Client: My target is a bacterial MPN domain-containing protein: MKIKYWPENERPRERARNYGIESLSNAELLAIIIGKGTKDLSAVDLGRELLRRFKNLKGLGNAHIEDLKKIKGIKDAKALAISAVFELARRYQSSKEERKWVLSSPEEVYDYYSPKLSHLTHEEFHVAILDTRNTLIKDHLVSKGILDATVVHPREIFMEVLRYPCAGIILVHNHPGGNPEPSDEDIGLTRRIVEAGRIFGIDVLDHVIVCQGKYVSFRARSII
The starting design is a 92-residue minibinder: DTDEVIEEMEEYLEEQFPRFADRLMKFVKALAELYMGGGPSEEEEREFLVYLLKEFKKRMKEMKEDGDSDDLSLQEIIRILIKIFLQFVDSR

Folding the sequences together gives this model.
Amino acid sequence: MKIKYWPENERPRERARNYGIESLSNAELLAIIIGKGTKDLSAVDLGRELLRRFKNLKGLGNAHIEDLKKIKGIKDAKALAISAVFELARRYQSSKEERKWVLSSPEEVYDYYSPKLSHLTHEEFHVAILDTRNTLIKDHLVSKGILDATVVHPREIFMEVLRYPCAGIILVHNHPGGNPEPSDEDIGLTRRIVEAGRIFGIDVLDHVIVCQGKYVSFRARSII
Amino acid sequence: DTDEVIEEMEEYLEEQFPRFADRLMKFVKALAELYMGGGPSEEEEREFLVYLLKEFKKRMKEMKEDGDSDDLSLQEIIRILIKIFLQFVDSR
């Protein structure tokens, strides 16, 4: 039966208007793309047959146009429309993928942060928030300017860190003068942050001081 | 007063989660210290602890009614406490 004879609250386009596009099944979404059914099958019926024949959305998206056209009621126009939707979906997914940074060593931390920090004329203190694979979830800027305990405090770090499903963090800051050696204040600050992290079950994996062409790792120096 | 709320929290956690009570109480105190580091008064700390206890009890009651409270892990309880903490902080 053609969709135009269905109750209004069962028609895909009317359901999308009344309840939102996200409320539709995959077959109903395909019906909107297909437009019209055949004499014997509604556009929703064609959507169901496409999903059945190709198993799932992945299978349907990988189908060749000639295989789509083997379904009764699917000719060039409908097959092209279906193929175009999946090509746009692939392009959309590619445009969303950002480079994933893995920060598993001081060298990888340096590679990520040096372009951001090594040329600055002021200090910045950053927290790299990491998942269980040391993939960067977020780079959190804690402070710009001179670092001290009143500005870089465990509160300012963990208030943000606790918002993420994070396993560990890396502390990073720069020395504009080009000497990456940690001050006593850097060391004391770092140790307080490590201790706070133990309470929250969050590992402070390293602290890396970045300068142009060089860095110091607190972990490599056995400072932490 | 703040000591009364802490004692009530300790009793509740010991009753509900005897395996984790000490760890959870340390965690609650750490959340309170995290909040206090921004300058809150002793009265504001008490308000946070009252809010945390009230909201935590409410969520535990709702989970029992839904059948979801059996065998909560330490990590699941901590996530609930973090959510309540963030709600309190963000509402300010």
């Amino acid at each position: 039966m053609k969709i135009k004879y269905w109750p209004e609250n069962e028609r895909p386009r009317e359901r999308a208007r009344n309840y939102g596009i996200e409320s539709l099944s995959n077959a109903e979404l395909l019906a909107i793309i297909i437009g019209k059914g055949t004499k014997d099958l509604s556009a929703v019926d064609l959507g169901r047959e496409l999903l059945r024949r190709f198993k799932n959305l992945k299978g349907l998206g990988n189908a060749h146009i000639e295989d789509l056209k083997k379904i009764k009621g699917i000719k060039d126009a409908k097959a092209l429309a279906i193929s175009a939707v999946f090509e746009l979906a692939r392009r959309y997914q590619s445009s969303k993928e950002e480079r994933k940074w893995v920060l598993s060593s001081p060298e990888e931390v340096y590679d990520y942060y040096s372009p951001k920090l090594s040329h600055l004329t002021h200090e910045e203190f950053h927290v790299a928030i990491l998942d269980t694979r040391n993939t960067l979830i977020k780079d959190h800027l804690v402070s710009k300017g001179i670092l001290d305990a009143t500005v870089v405090h465990p509160r300012e770090i963990f208030m943000e860190v606790l918002r993420y499903p994070c396993a560990g963090i890396i502390l990073v800051h720069n020395h504009p003068g080009g000497n990456p050696e940690p001050s006593d204040e850097d060391i004391g600050l770092t140790r307080r942050i490590v201790e706070a992290g133990r309470i929250f079950g969050i590992d402070v994996l390293d602290h890396v001081i970045v300068c142009q062409g060089k860095y110091v790792s607190f972990r490599a120096r056995s400072i932490i | 007063d703040t000591d009364e709320v802490i004692e009530e929290m300790e009793e509740y956690l010991e009753e509900q989660f005897p395996r984790f009570a000490d760890r959870l109480m340390k965690f609650v105190k750490a959340l309170a210290e995290l909040y206090m580091g921004g300058g809150p008064s002793e009265e504001e700390e008490r308000e946070f602890l009252v809010y945390l206890l009230k909201e935590f009890k409410k969520r535990m009651k709702e989970m029992k009614e839904d059948g979801d409270s059996d065998d909560l892990s330490l990590q699941e309880i901590i996530r609930i406490l973090i959510k309540i903490f963030l709600q309190f902080v963000d509402s300010r």
Where do they meet?

Consultant: The target offers helical residues R155, F158, M159, L162, R163, R198, I199 and F200, with Y164 and G201 in loops. The binder faces this largely hydrophobic patch with helices 2 and 4. All structures and outcomes here are computed, not measured, with changes in binding judged by how a model rates each predicted interface.

Client: What does Y35->F do? That binder tyrosine, in helix 2, only grazes the target's R155.

Consultant: The mutant scores level with the start, which remains the best design so far. F35 grazes R155 too, so the hydroxyl seems dispensable.

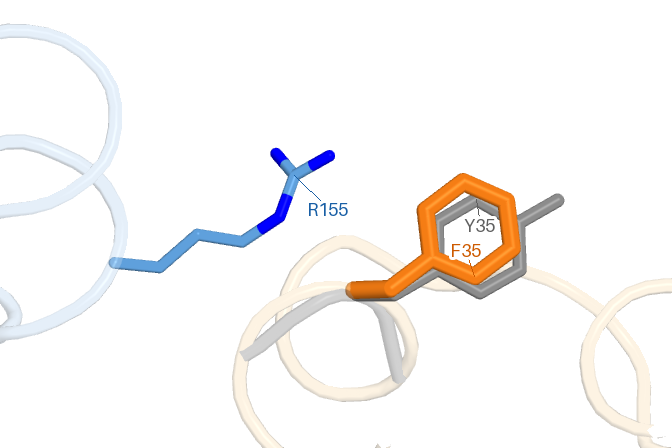
Y35->F beside target R155, with the old side chain gray, the new one orange and target residues blue. These views use one predicted model apiece and draw its polar contacts as dashes; the text follows the consensus of the predictions, so the two can differ.

Client: And G37->Q? This glycine in the same helix also brushes R155.

Consultant: The score hardly moves, so G37 stays. Glutamine makes fuller contact with R155, but leaning on a long, flexible arginine may be worth little.

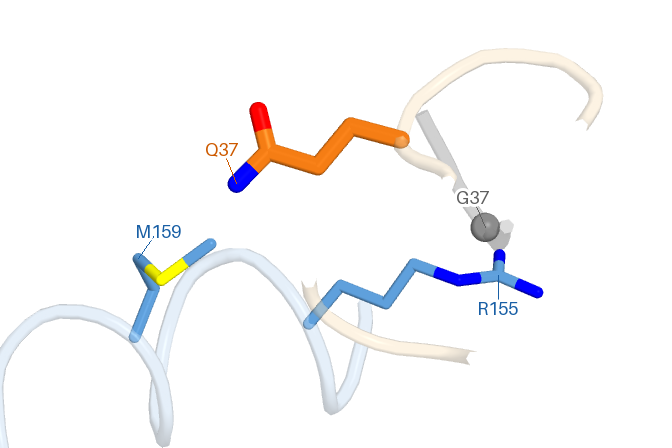
G37->Q with target R155 and M159.

Client: In helix 4, V89 rests against the target's M159. What about V89->Y?

Consultant: It scores about the same and is not kept. Tyrosine retains M159 and hydrogen-bonds to R155, a bond that may merely replace one to water.

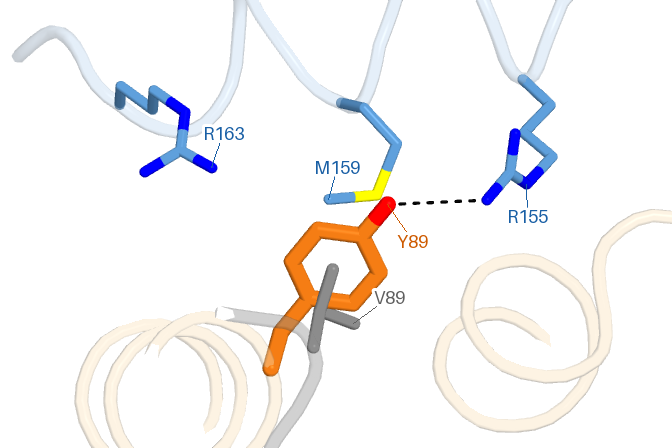
V89->Y with target R155, M159 and R163.

Client: I82, also in helix 4, lies against the target's L162. How does I82->E fare?

Consultant: Far below the start. The model cannot place this mutant with confidence, so there are no contacts to read. Burying a carboxylate against leucine is probably costly.

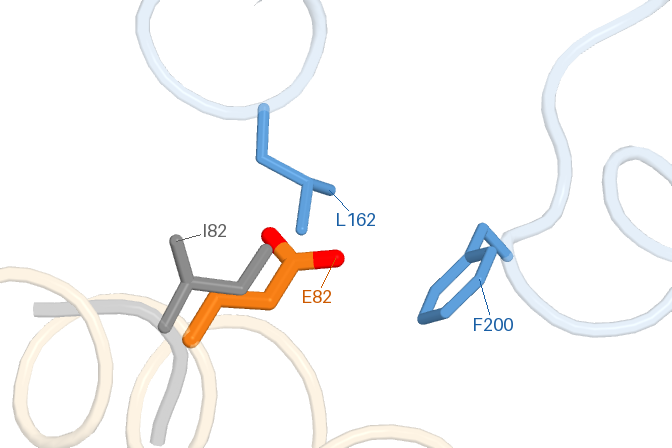
I82->E with target L162 and F200.

Client: A turn earlier, I78 has no consistent contact with the target. What happens with I78->R?

Consultant: This mutant scores above the start and becomes the best design so far. The binder settles differently, and R78 lightly touches the target's I199 and G201. Arginine's length may let it reach the edge of the patch, though such faint contacts hardly explain the gain.

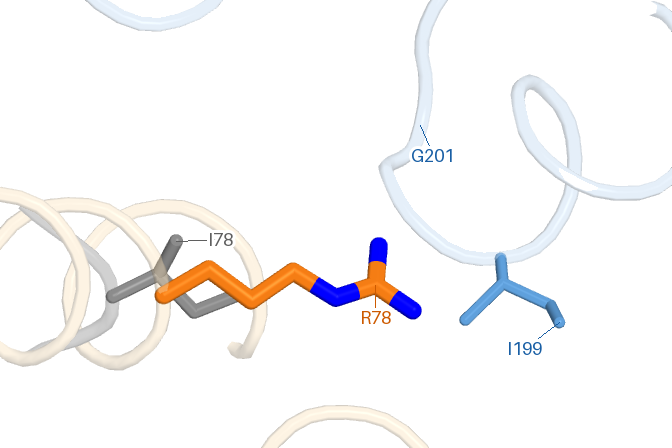
I78->R with target I199 and G201.

Client: With R78 in place, I82 still meets L162. What does I82->E do now?

Consultant: It scores below the best design so far. The binder repositions, with E82 lying against L162. The penalty is smaller in this background, but a charge still seems a poor partner for leucine.

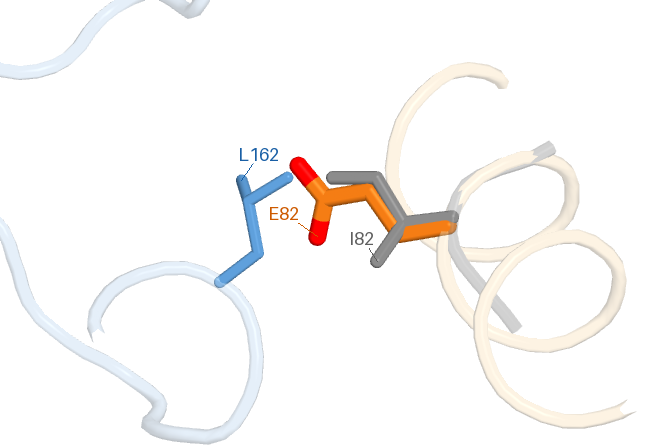
I82->E in the R78 background, with target L162.

Client: Back in helix 2, F27 sits against the target's F200. How about F27->W?

Consultant: That falls below the best design so far. Tryptophan keeps F200 and hydrogen-bonds to the backbone of I199, but the binder's L31 loses its contact with F200. The larger ring may crowd its neighbor away.

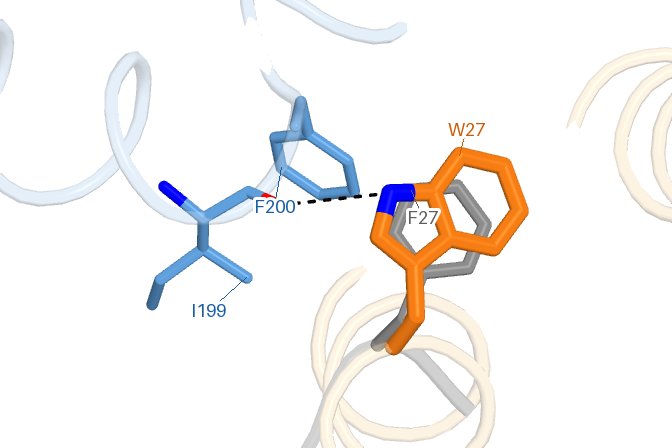
F27->W with target I199 and F200.

Client: What about L31->F, at that neighboring leucine on F200?

Consultant: The mutant scores below the best design so far, so L31 stays. Phenylalanine still touches F200, so the contacts leave the drop unexplained. A rigid ring may simply fit less well.

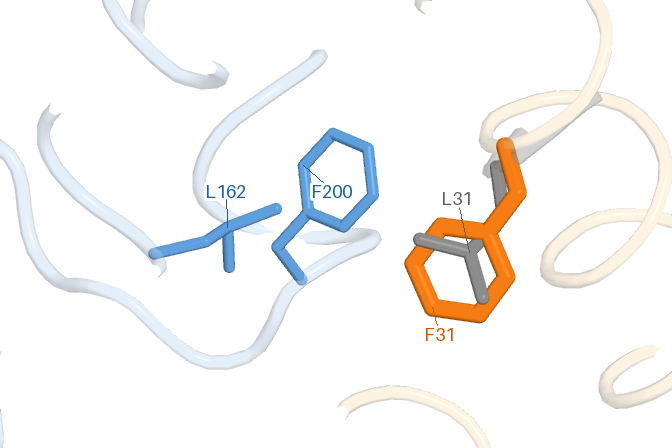
L31->F with target L162 and F200.

Client: L34, further along helix 2, nestles among the target's R155, F158, M159 and F200. What comes of L34->D?

Consultant: A score far below the best design so far, and no reliable binding arrangement. Although R155 is close, the surroundings are mostly nonpolar, and a short, charged side chain likely cannot stand in for leucine.

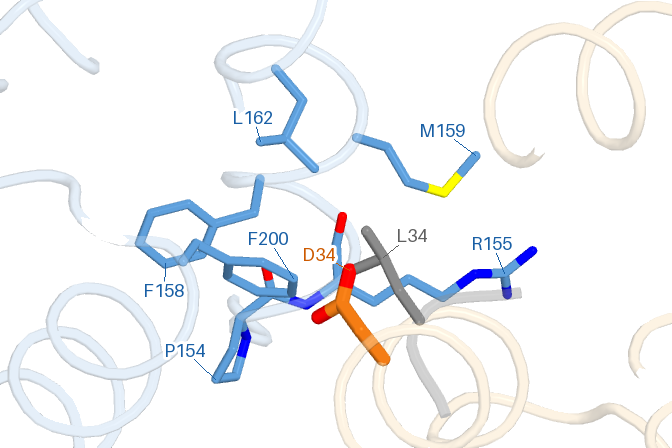
L34->D with target P154, R155, F158, M159, L162 and F200.

Client: And L34->F, among those same partners?

Consultant: It lands below the best design so far. Phenylalanine keeps them and adds the target's P154, but the binder moves: its A30 trades F200 for I199, and its L86 picks up L162. The ring seems too bulky to fit without disturbing the rest.

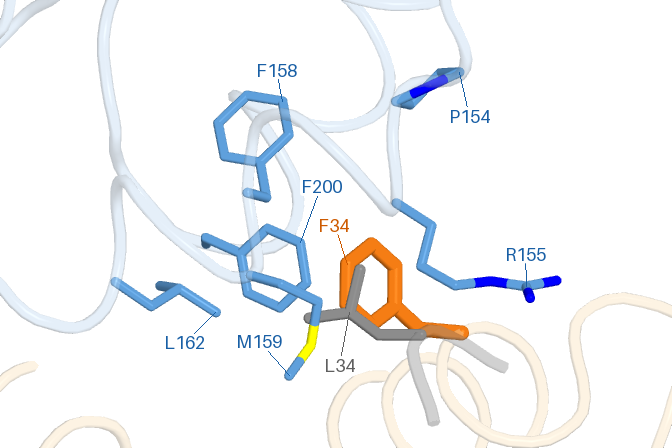
L34->F with target P154, R155, F158, M159, L162 and F200.

Client: G38 in helix 2 just skims R155. What does G38->L give?

Consultant: A score on a par with the best design so far, so glycine stays. Leucine also only skims R155, while L31 loses F200 and L34 loses F158 at no evident cost. This position appears peripheral.

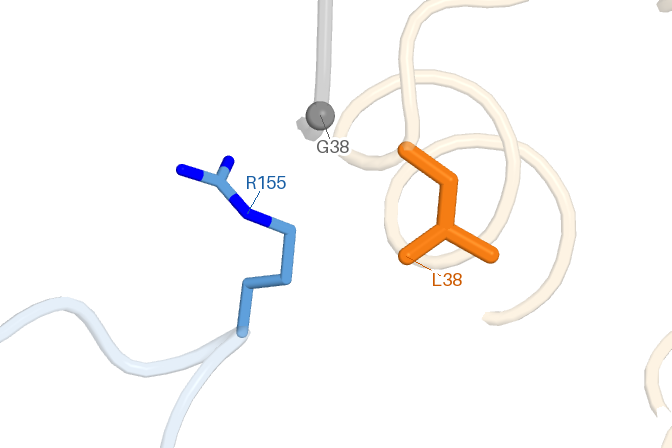
G38->L with target R155.

Client: Suppose the isoleucine against L162 changes by I82->Y?

Consultant: The mutant drops far below the best design so far. Tyrosine keeps L162 and hydrogen-bonds to the backbone of the target's M159. That bond apparently cannot make up for putting a large, polar-tipped ring in isoleucine's space.

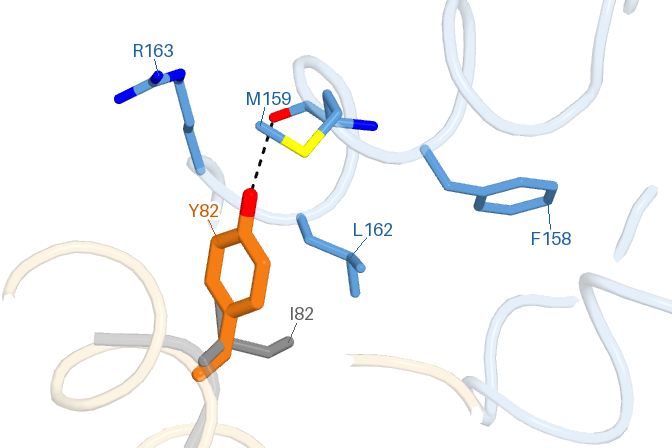
I82->Y with target F158, M159, L162 and R163, the old binder overlaid on the new pose.

Client: What about G38->Y, at the glycine skimming R155?

Consultant: It scores much the same as the best design so far and is not adopted. Tyrosine lies properly against R155, yet extra contact with this arginine again seems to add little.

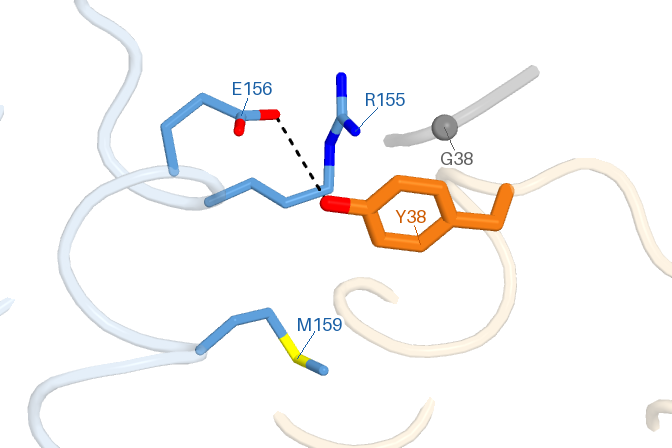
G38->Y with target R155, E156 and M159.

Client: How does I82->L do, at the contact with L162?

Consultant: It scores below the best design so far. Leucine still meets L162 and matches isoleucine in size and nonpolar character, but branches further from the backbone. Together with glutamate and tyrosine, this suggests that shape matters here as well as hydrophobicity.

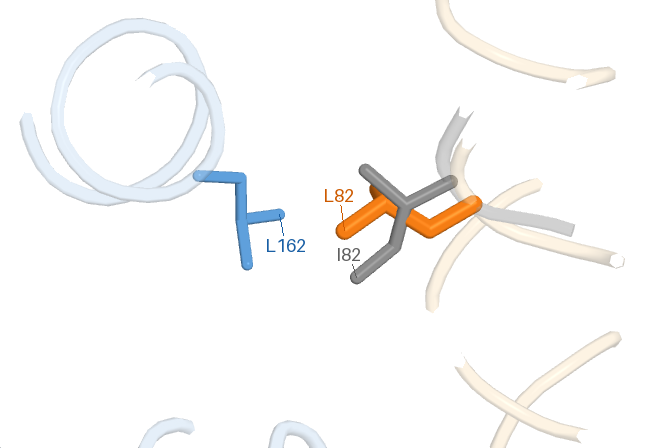
I82->L with target L162.

Client: And F27->V, at the phenylalanine facing F200?

Consultant: This mutant scores far above the best design so far and takes its place, carrying V27 and R78. Valine contacts both I199 and F200. In the binder's helix 4, Q75 gains a hydrogen bond to the backbone of F200, and R78 settles against F200 and G201. A smaller side chain probably lets both helices close in, which also fits the tryptophan result.

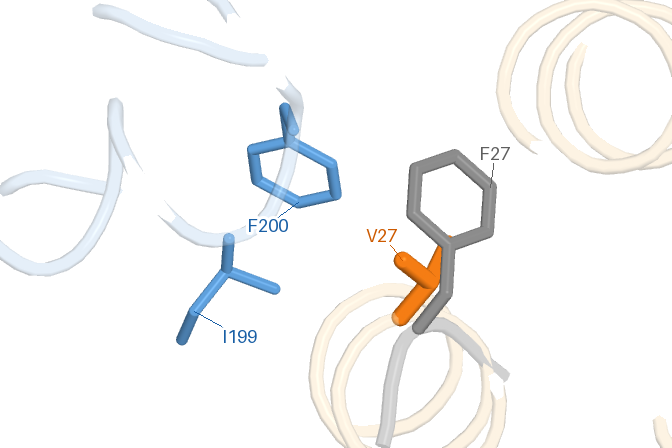
F27->V with target I199 and F200.

Client: L34 now hydrogen-bonds to R155 through backbone, and still touches R155, F158, M159 and F200. What does L34->A do?

Consultant: It scores far below the best design so far. Alanine only brushes R155 and M159, the binder changes position, Q75 loses its bond to F200, and R78 loses G201. Leucine likely anchors the interface, with alanine too small, phenylalanine too large and aspartate too polar.

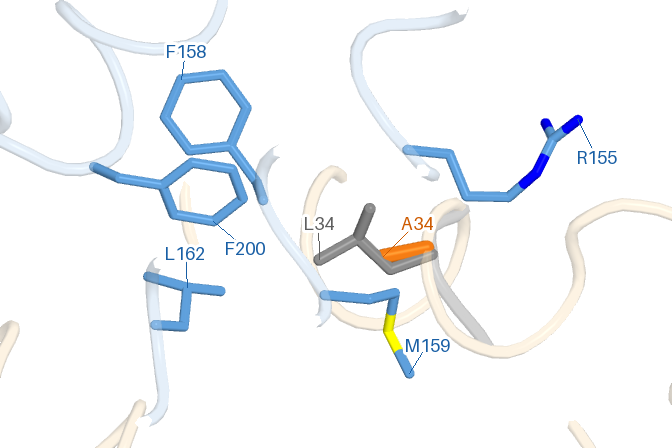
L34->A with target R155, F158, M159, L162 and F200.

Client: Which design comes out best overall?

Consultant: The one carrying I78->R and F27->V, which scores far above the start and has a confidently predicted interface: DTDEVIEEMEEYLEEQFPRFADRLMKVVKALAELYMGGGPSEEEEREFLVYLLKEFKKRMKEMKEDGDSDDLSLQEIRRILIKIFLQFVDSR

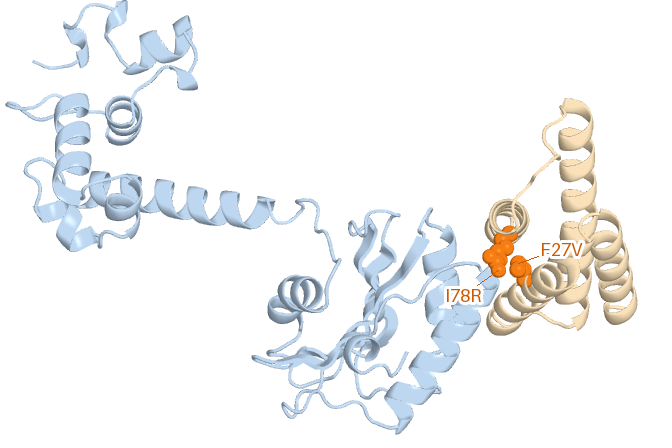
The final complex, with the target pale blue, the binder pale orange and the side chains that differ from the start as orange spheres.

Client: So what does this target want from a binder?

Consultant: The predictions favor a closely fitted aliphatic core. Keep the binder's L34 among the target's R155, F158, M159 and F200, and I82 against L162 and F200. Around F200, they favor compact valine at 27 and leucine at 31, beside A30. At the edge they favor arginine at 78, which in the final model hydrogen-bonds to the backbone of I199 while Q75 bonds to that of F200.

The binder's F85 against M159, L86 against R163 and D90 in a salt bridge with R163 complete the interface, though no replacement tests their worth.

Avoid acidic residues at 34 and 82, aromatic rings at 27, 31, 34 and 82, alanine at 34, and even leucine at 82. Positions 35, 37, 38 and 89 tolerate the replacements tried, but their added contacts with R155 bring no predicted gain in binding.